Side-chain substitutions in an antibody Fv directed at a HicA-family toxin

The target is an addiction module toxin of the HicA family from Campylobacterota, or possibly one domain of it.

Target sequence: MVSKSNLTEKELISYVNSIGYKFERLNKGNHRVYKQENKKILIIPVDKKKLVKLGLLYSILKNINVSKIEFINYIN

Starting Fv, numbered sequentially along each chain: VH: QVQLQHSGGGLEQPGGSLRISCAASGFSFSDFDTSWVRQAPGKGLQWVSTIRVIRNRIHYADSVRGRFTVSRDTSKNMVYLQMNSLRVEDTALYYCVKGVFYFDFWGQGTLVTVSS VL: DIQMTQSPATLSVSPGETVTLSCRASQSVYSLLAWYRHKAGQAPMILVSGASTRASGAPARFSGSGYGTEFTLTITSLQSEDFAVYYCLQYLGGRYTFGQGTKVEVK

The two are predicted to dock like this:
Amino acid sequence: MVSKSNLTEKELISYVNSIGYKFERLNKGNHRVYKQENKKILIIPVDKKKLVKLGLLYSILKNINVSKIEFINYIN
Amino acid sequence: QVQLQHSGGGLEQPGGSLRISCAASGFSFSDFDTSWVRQAPGKGLQWVSTIRVIRNRIHYADSVRGRFTVSRDTSKNMVYLQMNSLRVEDTALYYCVKGVFYFDFWGQGTLVTVSS
Amino acid sequence: DIQMTQSPATLSVSPGETVTLSCRASQSVYSLLAWYRHKAGQAPMILVSGASTRASGAPARFSGSGYGTEFTLTITSLQSEDFAVYYCLQYLGGRYTFGQGTKVEVK
């Protein structure tokens, strides 16, 4: 389980790029906007420490319809 | 357009070494997991190895662990499979494949033959 | 490692028929299962991912179903290009396993 997120922003961005999302712009409040054709936009807030907090990770996984189990087994 | 271009196949003797390679265009190996999958003559598909982008993890099938080494050169957008201590059962068509989680896009394959 | 067992080994059918191929995992893989069609002389083609999601570019006649250990691929109205070998792939974690394949051949 990812009980303590050691995932970096770079790793998350690599992942979302790999499933077809492309960076579009930086929104107000330092929010990265990613788009994929026929998909809801994906927001990845900039983190000062370049890490992905667990709550943000799970929110993103839900948005892109990837289960926690699927992702945890993938990264381990 | 996505393309995977194979090179480096050929004939080797048991105990020998061979390096095969795969060049990508239309995407970057720094953004996608890359795998090698092989098919021996008359047999099914067999996964060989994977490089993941997340945490740079590398996985090998037990049948090749310790003998094969996968690597990538992101500046040239190339992936390599170094095959050492070759065995007759390593004879196969070797596919370079792109994908996260599963194998989206496959190259045409390169043939490796190991025989005396 | 997770064993993937496909059945039947060979299926002899006529064009236009509907067929169902089976894949069984030795332990749960949840929905983390893909199906591939492999025609002689060509690279394998993905048909289904996530057990039931048709891949982009896969013909609508292909559909997948299943969860856990039991999975099926259904091909409605077989076309000439569908006489090929079909593989299931589990992608749970970092160690992939293919089934041994089901050959679909013309009767």
């Amino acid at each position: 389980m990812v009980s303590k997120s050691n995932l970096t922003e770079k790793e998350l961005i690599s992942y979302v790029n790999s499933i077809g999302y492309k960076f579009e712009r930086l929104n107000k409040g330092n929010h990265r906007v990613y788009k994929q054709e026929n998909k809801k936009i994906l927001i990845i807030p900039v983190d000062k420490k370049k890490l992905v907090k667990l709550g943000l990770l799970y929110s993103i996984l839900k948005n892109i319809n990837v289960s926690k189990i699927e992702f945890i087994n993938y990264i381990n | 357009q996505v393309q995977l271009q194979h090179s480096g196949g050929g004939l080797e003797q048991p105990g020998g070494s061979l390096r095969i390679s795969c060049a990508a265009s239309g995407f970057s190996f720094s953004d996608f997991d890359t795998s090698w999958v092989r098919q021996a003559p008359g047999k099914g598909l067999q996964w060989v190895s994977t490089i993941r982008v997340i945490r740079n993890r590398i996985h090998y099938a037990d049948s090749v662990r310790g003998r094969f080494t996968v690597s990538r050169d992101t500046s040239k957008n190339m992936v390599y499979l170094q095959m050492n201590s070759l065995r007759v059962e390593d004879t196969a068509l070797y596919y370079c494949v792109k994908g996260v989680f599963y194998f989206d896009f496959w190259g045409q394959g390169t043939l490796v033959t190991v025989s005396s | 490692d997770i064993q993937m067992t496909q059945s039947p080994a060979t299926l002899s059918v006529s064009p236009g028929e509907t067929v169902t191929l089976s894949c069984r995992a030795s332990q749960s893989v949840y929905s983390l299962l893909a199906w591939y069609r492999h025609k002689a002389g060509q690279a394998p083609m993905i048909l289904v991912s996530g057990a039931s999601t048709r891949a982009s570019g896969a013909p609508a006649r292909f559909s997948g179903s299943g969860y856990g250990t039991e999975f099926t691929l259904t091909i409605t109205s077989l076309q000439s290009e569908d006489f090929a070998v079909y593989y299931c792939l589990q992608y749970l974690g970092g160690r992939y396993t293919f089934g041994q394949g089901t050959k679909v051949e013309v009767k």

All structures and binding outcomes here are computed predictions, not measurements.

The first mutant carries heavy-chain D33N in CDR-H1. The starting Fv has no reliably modelled pose, so Asp33 has no assignable contacts. With D33N, predicted binding comes out weaker than for the parent sequence, the best design so far. The mutant's pose is also uncertain, leaving the result unexplained, and Asp33 stays.

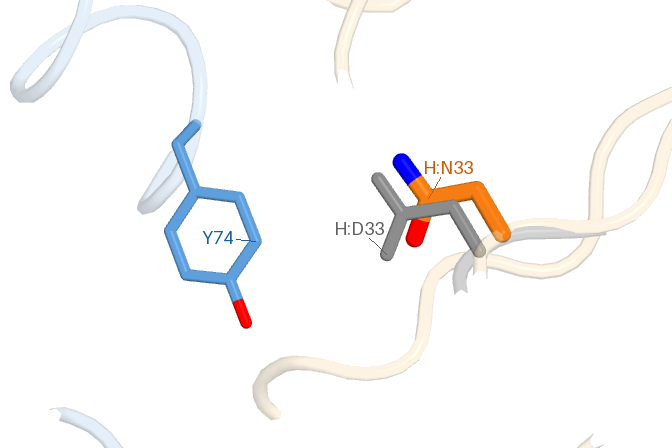
Heavy-chain D33N near target Tyr74, with the old side chain gray, the new one orange and the target blue. These views use one predicted model apiece and draw its polar contacts as dashes; the discussion ignores those that don't recur across predictions.

Heavy-chain F101Y adds a hydroxyl to a CDR-H3 ring whose contacts are likewise unknown. Its predicted binding is judged better, and it becomes the parent sequence. A defined pose emerges, in which Tyr101 hydrogen-bonds to target Tyr15 and lies against target Tyr15 and Tyr74. The hydroxyl probably helps fix the ring's position on this aromatic surface.

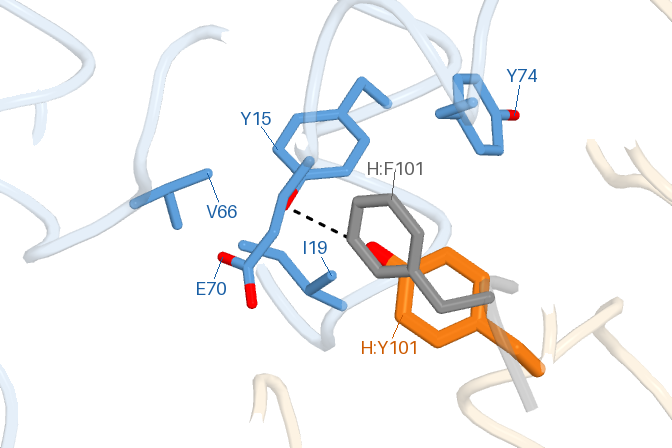
Heavy-chain F101Y with target Tyr15, Ile19, Val66, Glu70 and Tyr74.

Heavy-chain D31E and R57D come together. Asp31 grazes target Ser14 and Asn17, while Arg57, in CDR-H2, hydrogen-bonds to the backbone of target Ile75. If both are made, the parent sequence is expected to remain the better binder. The pose becomes uncertain. Aspartate cannot replace arginine as a hydrogen-bond donor, a plausible cause, although D31E may also contribute.

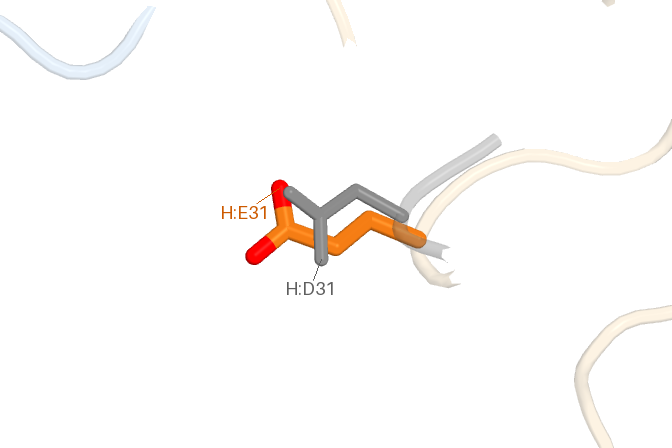
Heavy-chain D31E laid onto the parent pose, with no target residue close enough to draw.

Heavy-chain Y101F is paired with light-chain S56L. Tyr101 contacts target Tyr15 and Tyr74, and Ser56, in CDR-L2, rests against target Gln36. With this pair, predicted binding comes out weaker, and no dependable pose remains. Losing the hydroxyl that bonds to Tyr15 is a likely cost, but it cannot be separated from the effect of the leucine.

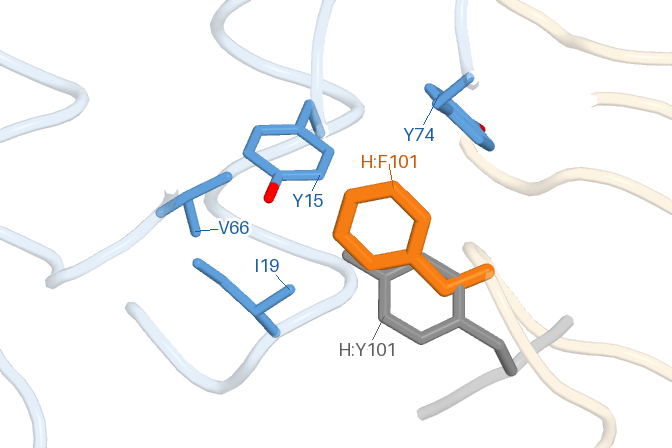
Heavy-chain Y101F with target Tyr15, Ile19, Val66 and Tyr74.

Light-chain S31M and T53F enlarge two small polar residues. Ser31 brushes target Ser67, and Thr53 has no persistent target contact. The mutant's predicted binding is judged worse, and its placement is unresolved. The added bulk may fit poorly at the edge of the site, though the contacts offer no clear explanation.

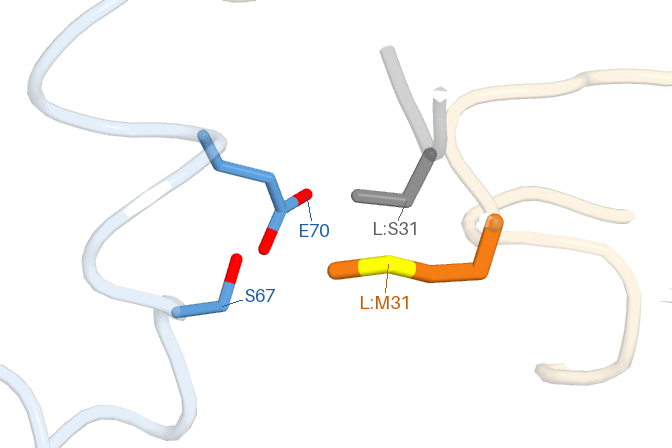
Light-chain S31M with target Ser67 and Glu70.

Heavy-chain R52G is combined with heavy-chain Y101F. Arg52 lies against target Tyr74 and hydrogen-bonds to its backbone, while Tyr101 meets the same residue and target Tyr15. If both are made, the parent sequence is expected to be by far the better binder. The model no longer settles on a pose. Removing polar anchors from CDR-H2 and CDR-H3 at once probably leaves too little to hold this part of the target.

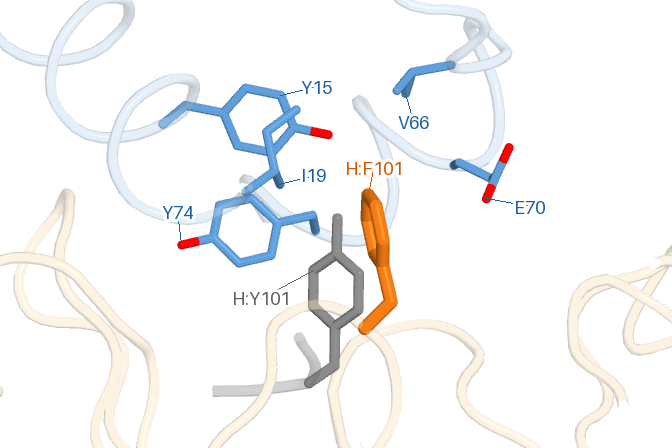
Heavy-chain Y101F with target Tyr15, Ile19, Val66, Glu70 and Tyr74.

The next mutant joins heavy-chain R55N to light-chain S56D. Arg55 forms a salt bridge with target Glu11, and Ser56 touches target Gln36. With these substitutions, predicted binding comes out weaker, and the pose is undefined. Neutral asparagine cannot keep the salt bridge, which may account for the decline, though the new aspartate could share in it.

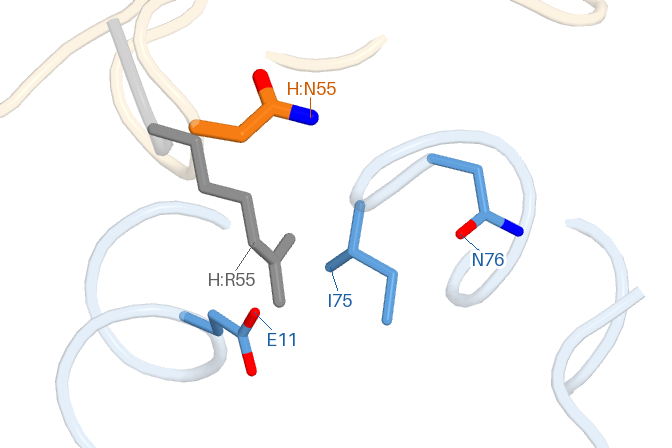
Heavy-chain R55N laid onto the parent pose, with target Glu11, Ile75 and Asn76.

Light-chain G50F places a ring in CDR-L2, where Gly50 just reaches target Glu70. Predicted binding is judged worse, with no trustworthy pose. Where glycine already approaches the target, there may be no room for a large side chain.

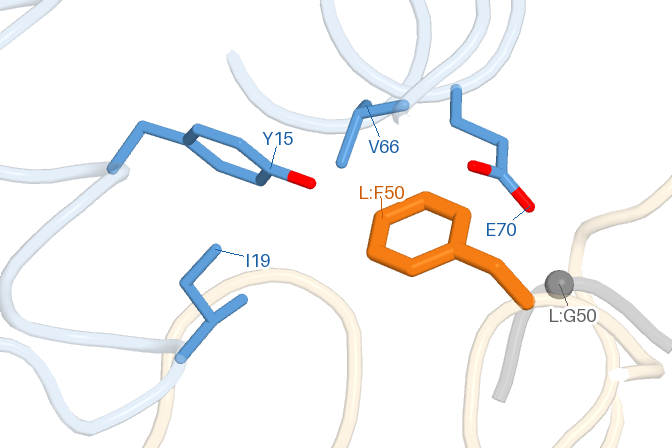
Light-chain G50F laid onto the parent pose, with target Tyr15, Ile19, Val66 and Glu70.

Light-chain S56Y alters only the serine beside target Gln36. If it is made, the parent sequence is expected to stay the better binder. Again the Fv cannot be placed with confidence. Leucine, aspartate and tyrosine have all appeared here in less favored mutants, suggesting that a small neutral residue suits the position, although only tyrosine is tested alone.

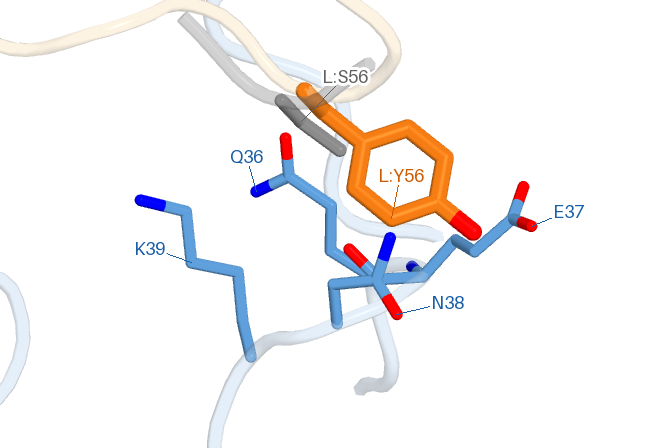
Light-chain S56Y laid onto the parent pose, with target Gln36, Glu37, Asn38 and Lys39.

Light-chain Y91L changes a CDR-L3 residue whose backbone hydrogen-bonds to target Asn73. With Y91L, predicted binding comes out about equal, and the parent sequence is kept. Leu91 makes the same bond, which probably explains why the ring is dispensable. Elsewhere, heavy-chain Tyr101 moves against target Asn73 and bonds to it instead of target Tyr15, and heavy-chain Asp33 loses a hydrogen bond to target Tyr74.

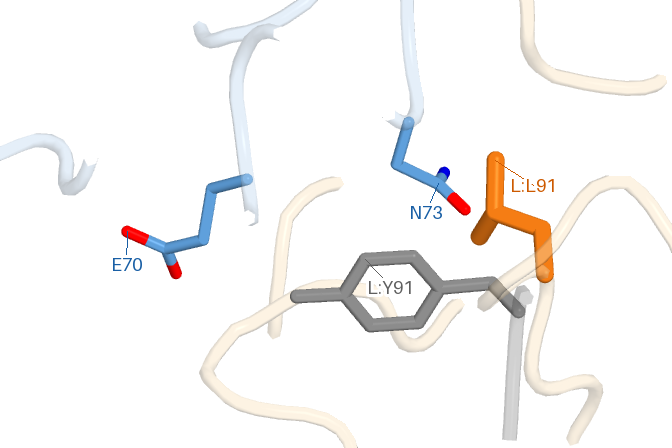
Light-chain Y91L with target Glu70 and Asn73.

Heavy-chain R52K and I54F both lie in CDR-H2. Arg52 contacts target Tyr74 and bonds to its backbone, and Ile54 sits against target Glu11, Tyr74 and Ile75. Predicted binding is judged better, and this mutant becomes the parent sequence.

The pose shifts. Lys52 keeps the backbone bond but now leans on target Asn76, while Phe54 retains the isoleucine's contacts and adds target Leu7. Heavy-chain His59 gains a hydrogen bond to the target's Asn76 backbone, and heavy-chain Tyr101 gains one to its Glu70 backbone and a contact with its Asn73. Heavy-chain Asp33 loses its bond to target Tyr74. Fuller coverage of the hydrophobic patch and the repositioning may both help, and neither substitution can be credited alone.

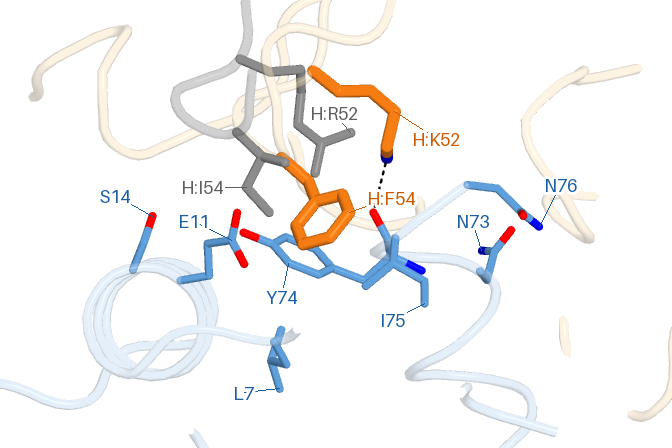
Heavy-chain I54F and R52K with target Leu7, Glu11, Ser14, Asn73, Tyr74, Ile75 and Asn76.

Light-chain Y30S removes a CDR-L1 ring that rests on target Ile69. If it is made, the parent sequence is expected to be matched, so Tyr30 stays. Ser30 only skims Ile69, which suggests that the ring's contact contributes little.

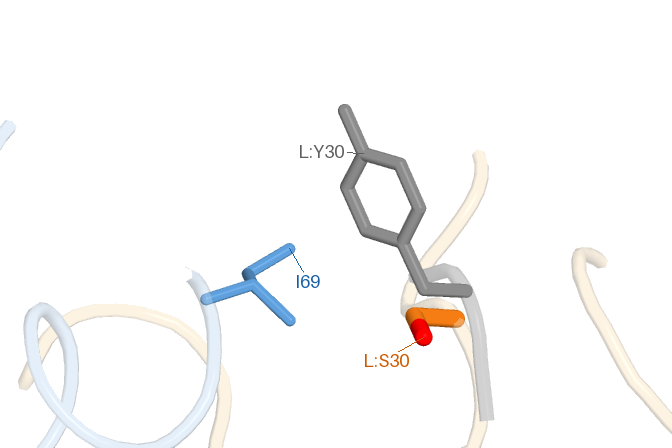
Light-chain Y30S with target Ile69.

Heavy-chain R55Y replaces an arginine that now lies along target Glu11, forms a salt bridge with it and hydrogen-bonds to the backbone of target Asn6. With R55Y, predicted binding comes out far weaker, and the pose is lost. Tyrosine offers bulk and a hydroxyl but no charge. Together with the earlier asparagine mutant, this points to a need for a long, positive side chain.

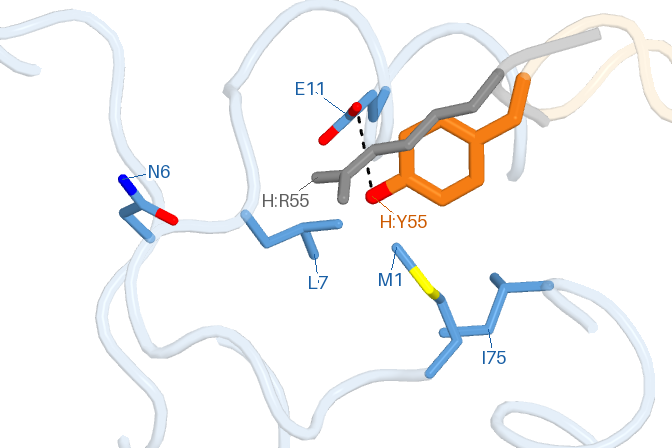
Heavy-chain R55Y with target Met1, Asn6, Leu7, Glu11 and Ile75.

Heavy-chain F54Y accompanies light-chain Y91W. Phe54 covers target Leu7, Glu11, Tyr74 and Ile75, and Tyr91 bonds through its backbone to target Asn73. Predicted binding is judged equivalent, and neither substitution is kept. Tyr54 loses only the Leu7 contact, Trp91 preserves the backbone bond, and the backbone of light-chain Gly94 also bonds to Asn73. Both positions appear tolerant, though opposing effects could be cancelling.

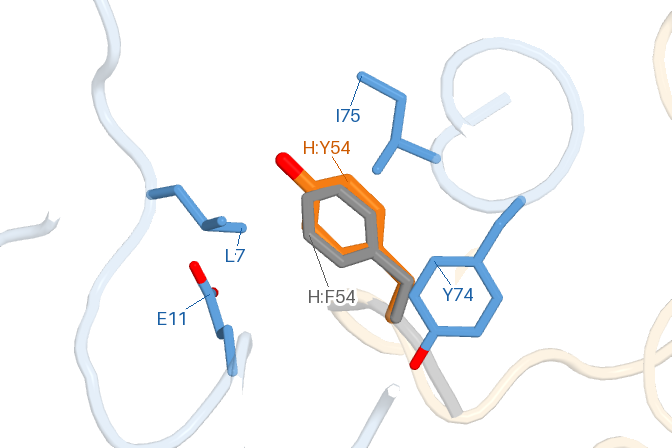
Heavy-chain F54Y with target Leu7, Glu11, Tyr74 and Ile75.

Heavy-chain Y101F is now made alone. Tyr101 nestles among target Tyr15, Glu70, Asn73 and Tyr74, hydrogen-bonding to Tyr15 and the Glu70 backbone. If the hydroxyl is removed, the parent sequence is expected to be much the better binder. Phe101 still meets Tyr15, Glu70 and Tyr74, but the hydrogen bonds and the Asn73 contact disappear. Aromatic packing alone therefore seems insufficient, in agreement with the earlier gain from F101Y.

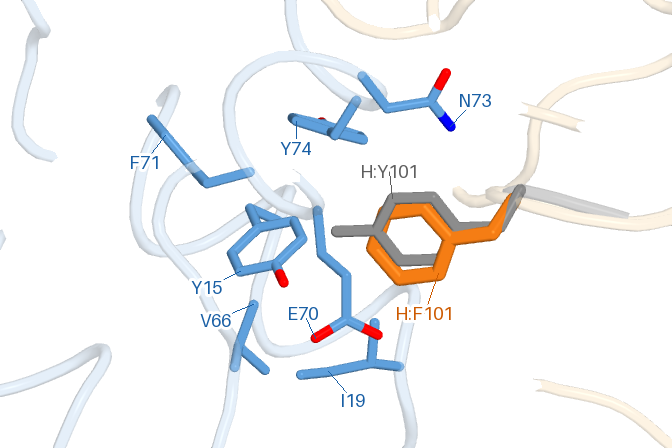
Heavy-chain Y101F with target Tyr15, Ile19, Val66, Glu70, Phe71, Asn73 and Tyr74.

Heavy-chain V100F enlarges the neighboring residue, which fits against target Ser18 and Tyr74. With V100F, predicted binding comes out weaker. Phe100 retains only Tyr74, and heavy-chain Tyr101 loses its packing against target Tyr15 and its bond to the target's Glu70 backbone. Heavy-chain Lys52 gains a bond to the target's Asn73 backbone, and light-chain Leu32 reaches target Ile69, but these apparently do not compensate. The larger ring probably unseats Tyr101.

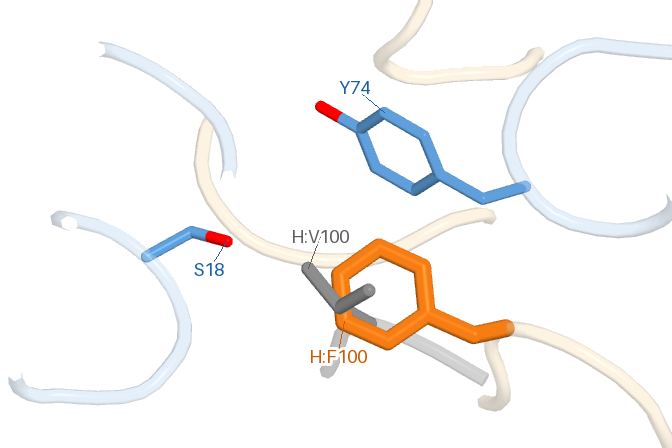
Heavy-chain V100F with target Ser18 and Tyr74.

Heavy-chain D33N returns in a parent sequence where Asp33 has no lasting target contact. This time predicted binding is judged better, and the substitution is carried forward. Asn33 lightly touches target Tyr74. Heavy-chain Lys52 gains a bond to the target's Asn73 backbone, while heavy-chain Tyr101 reaches target Ile19 and gives up its bond to the Glu70 backbone. A neutral amide may suit the shifted pose better than an unpaired charge. Since D33N fared worse in the starting Fv, the benefit appears to depend on the intervening substitutions.

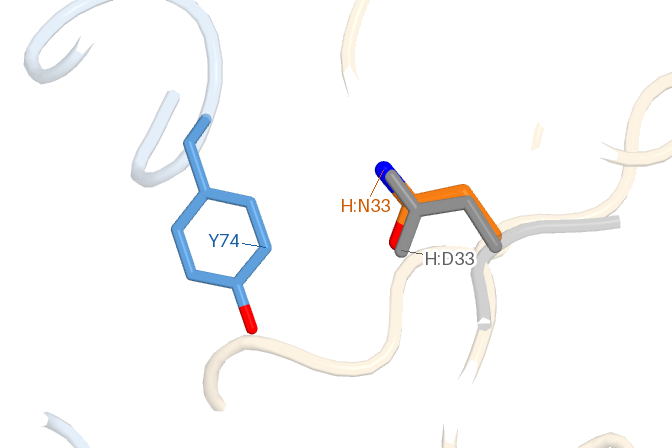
Heavy-chain D33N with target Tyr74.

Light-chain Y30S is combined with light-chain R95G in CDR-L3. Neither Tyr30 nor Arg95 holds a consistent target contact in this parent sequence. If both are made, the parent sequence is expected to be outperformed, and the pair is adopted. Ser30 grazes target Ile69, Gly95 makes no stable contact, and light-chain Gly93 loses a backbone hydrogen bond to target Asn73, so the contacts do not explain the gain. Y30S alone was neutral, which hints at R95G, but that comparison used a different parent sequence.

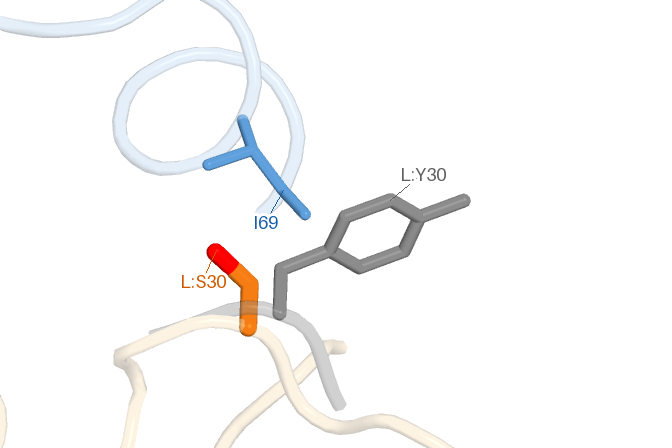
Light-chain Y30S with target Ile69.

This mutant is the best design overall, carrying heavy-chain D33N, R52K, I54F and F101Y and light-chain Y30S and R95G. Its predicted binding is far better than that of the starting Fv, although the modelled interface is only moderately confident.

Final Fv: VH: QVQLQHSGGGLEQPGGSLRISCAASGFSFSDFNTSWVRQAPGKGLQWVSTIKVFRNRIHYADSVRGRFTVSRDTSKNMVYLQMNSLRVEDTALYYCVKGVYYFDFWGQGTLVTVSS VL: DIQMTQSPATLSVSPGETVTLSCRASQSVSSLLAWYRHKAGQAPMILVSGASTRASGAPARFSGSGYGTEFTLTITSLQSEDFAVYYCLQYLGGGYTFGQGTKVEVK

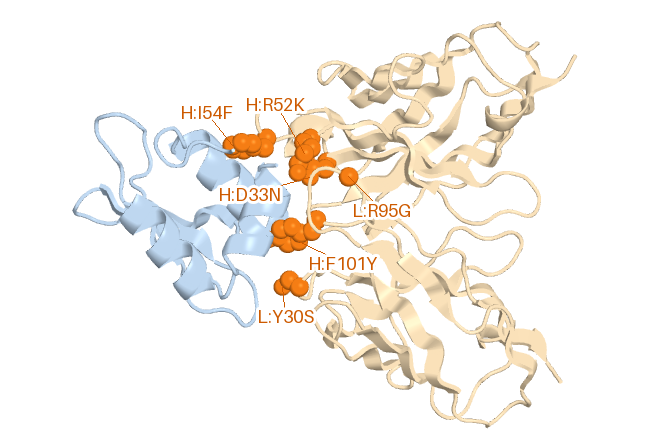
The final complex, with the target pale blue, the Fv pale orange and the side chains that differ from the start as orange spheres.

Against this target, the predictions favor an interface carried mainly by heavy-chain CDR-H2 and CDR-H3. The clearest preferences are for tyrosine at heavy-chain 101, with its ring among target Tyr15, Ile19, Glu70, Asn73 and Tyr74 and a hydrogen bond to Tyr15, and for arginine at heavy-chain 55, paired with target Glu11. Heavy-chain 100 favors compact valine, and heavy-chain 54 accommodates an aromatic ring over target Tyr74 and Ile75. Heavy-chain Lys52, Arg57 and His59 supply hydrogen bonds to the target backbone from Asn73 to Asn76, and with this arrangement in place, heavy-chain 33 favors asparagine over aspartate.

The light chain appears to play a supporting part. Its Leu32 and Leu92 cover target Ile69, and its position 91 binds target Asn73 through the backbone and tolerates several side chains. The predictions favor keeping light-chain 50 and 56 small, and the combination of serine at light-chain 30 with glycine at 95. They disfavor removing the hydroxyl of heavy-chain Tyr101, crowding it with a bulky neighbor, or giving up the positive side chains of CDR-H2.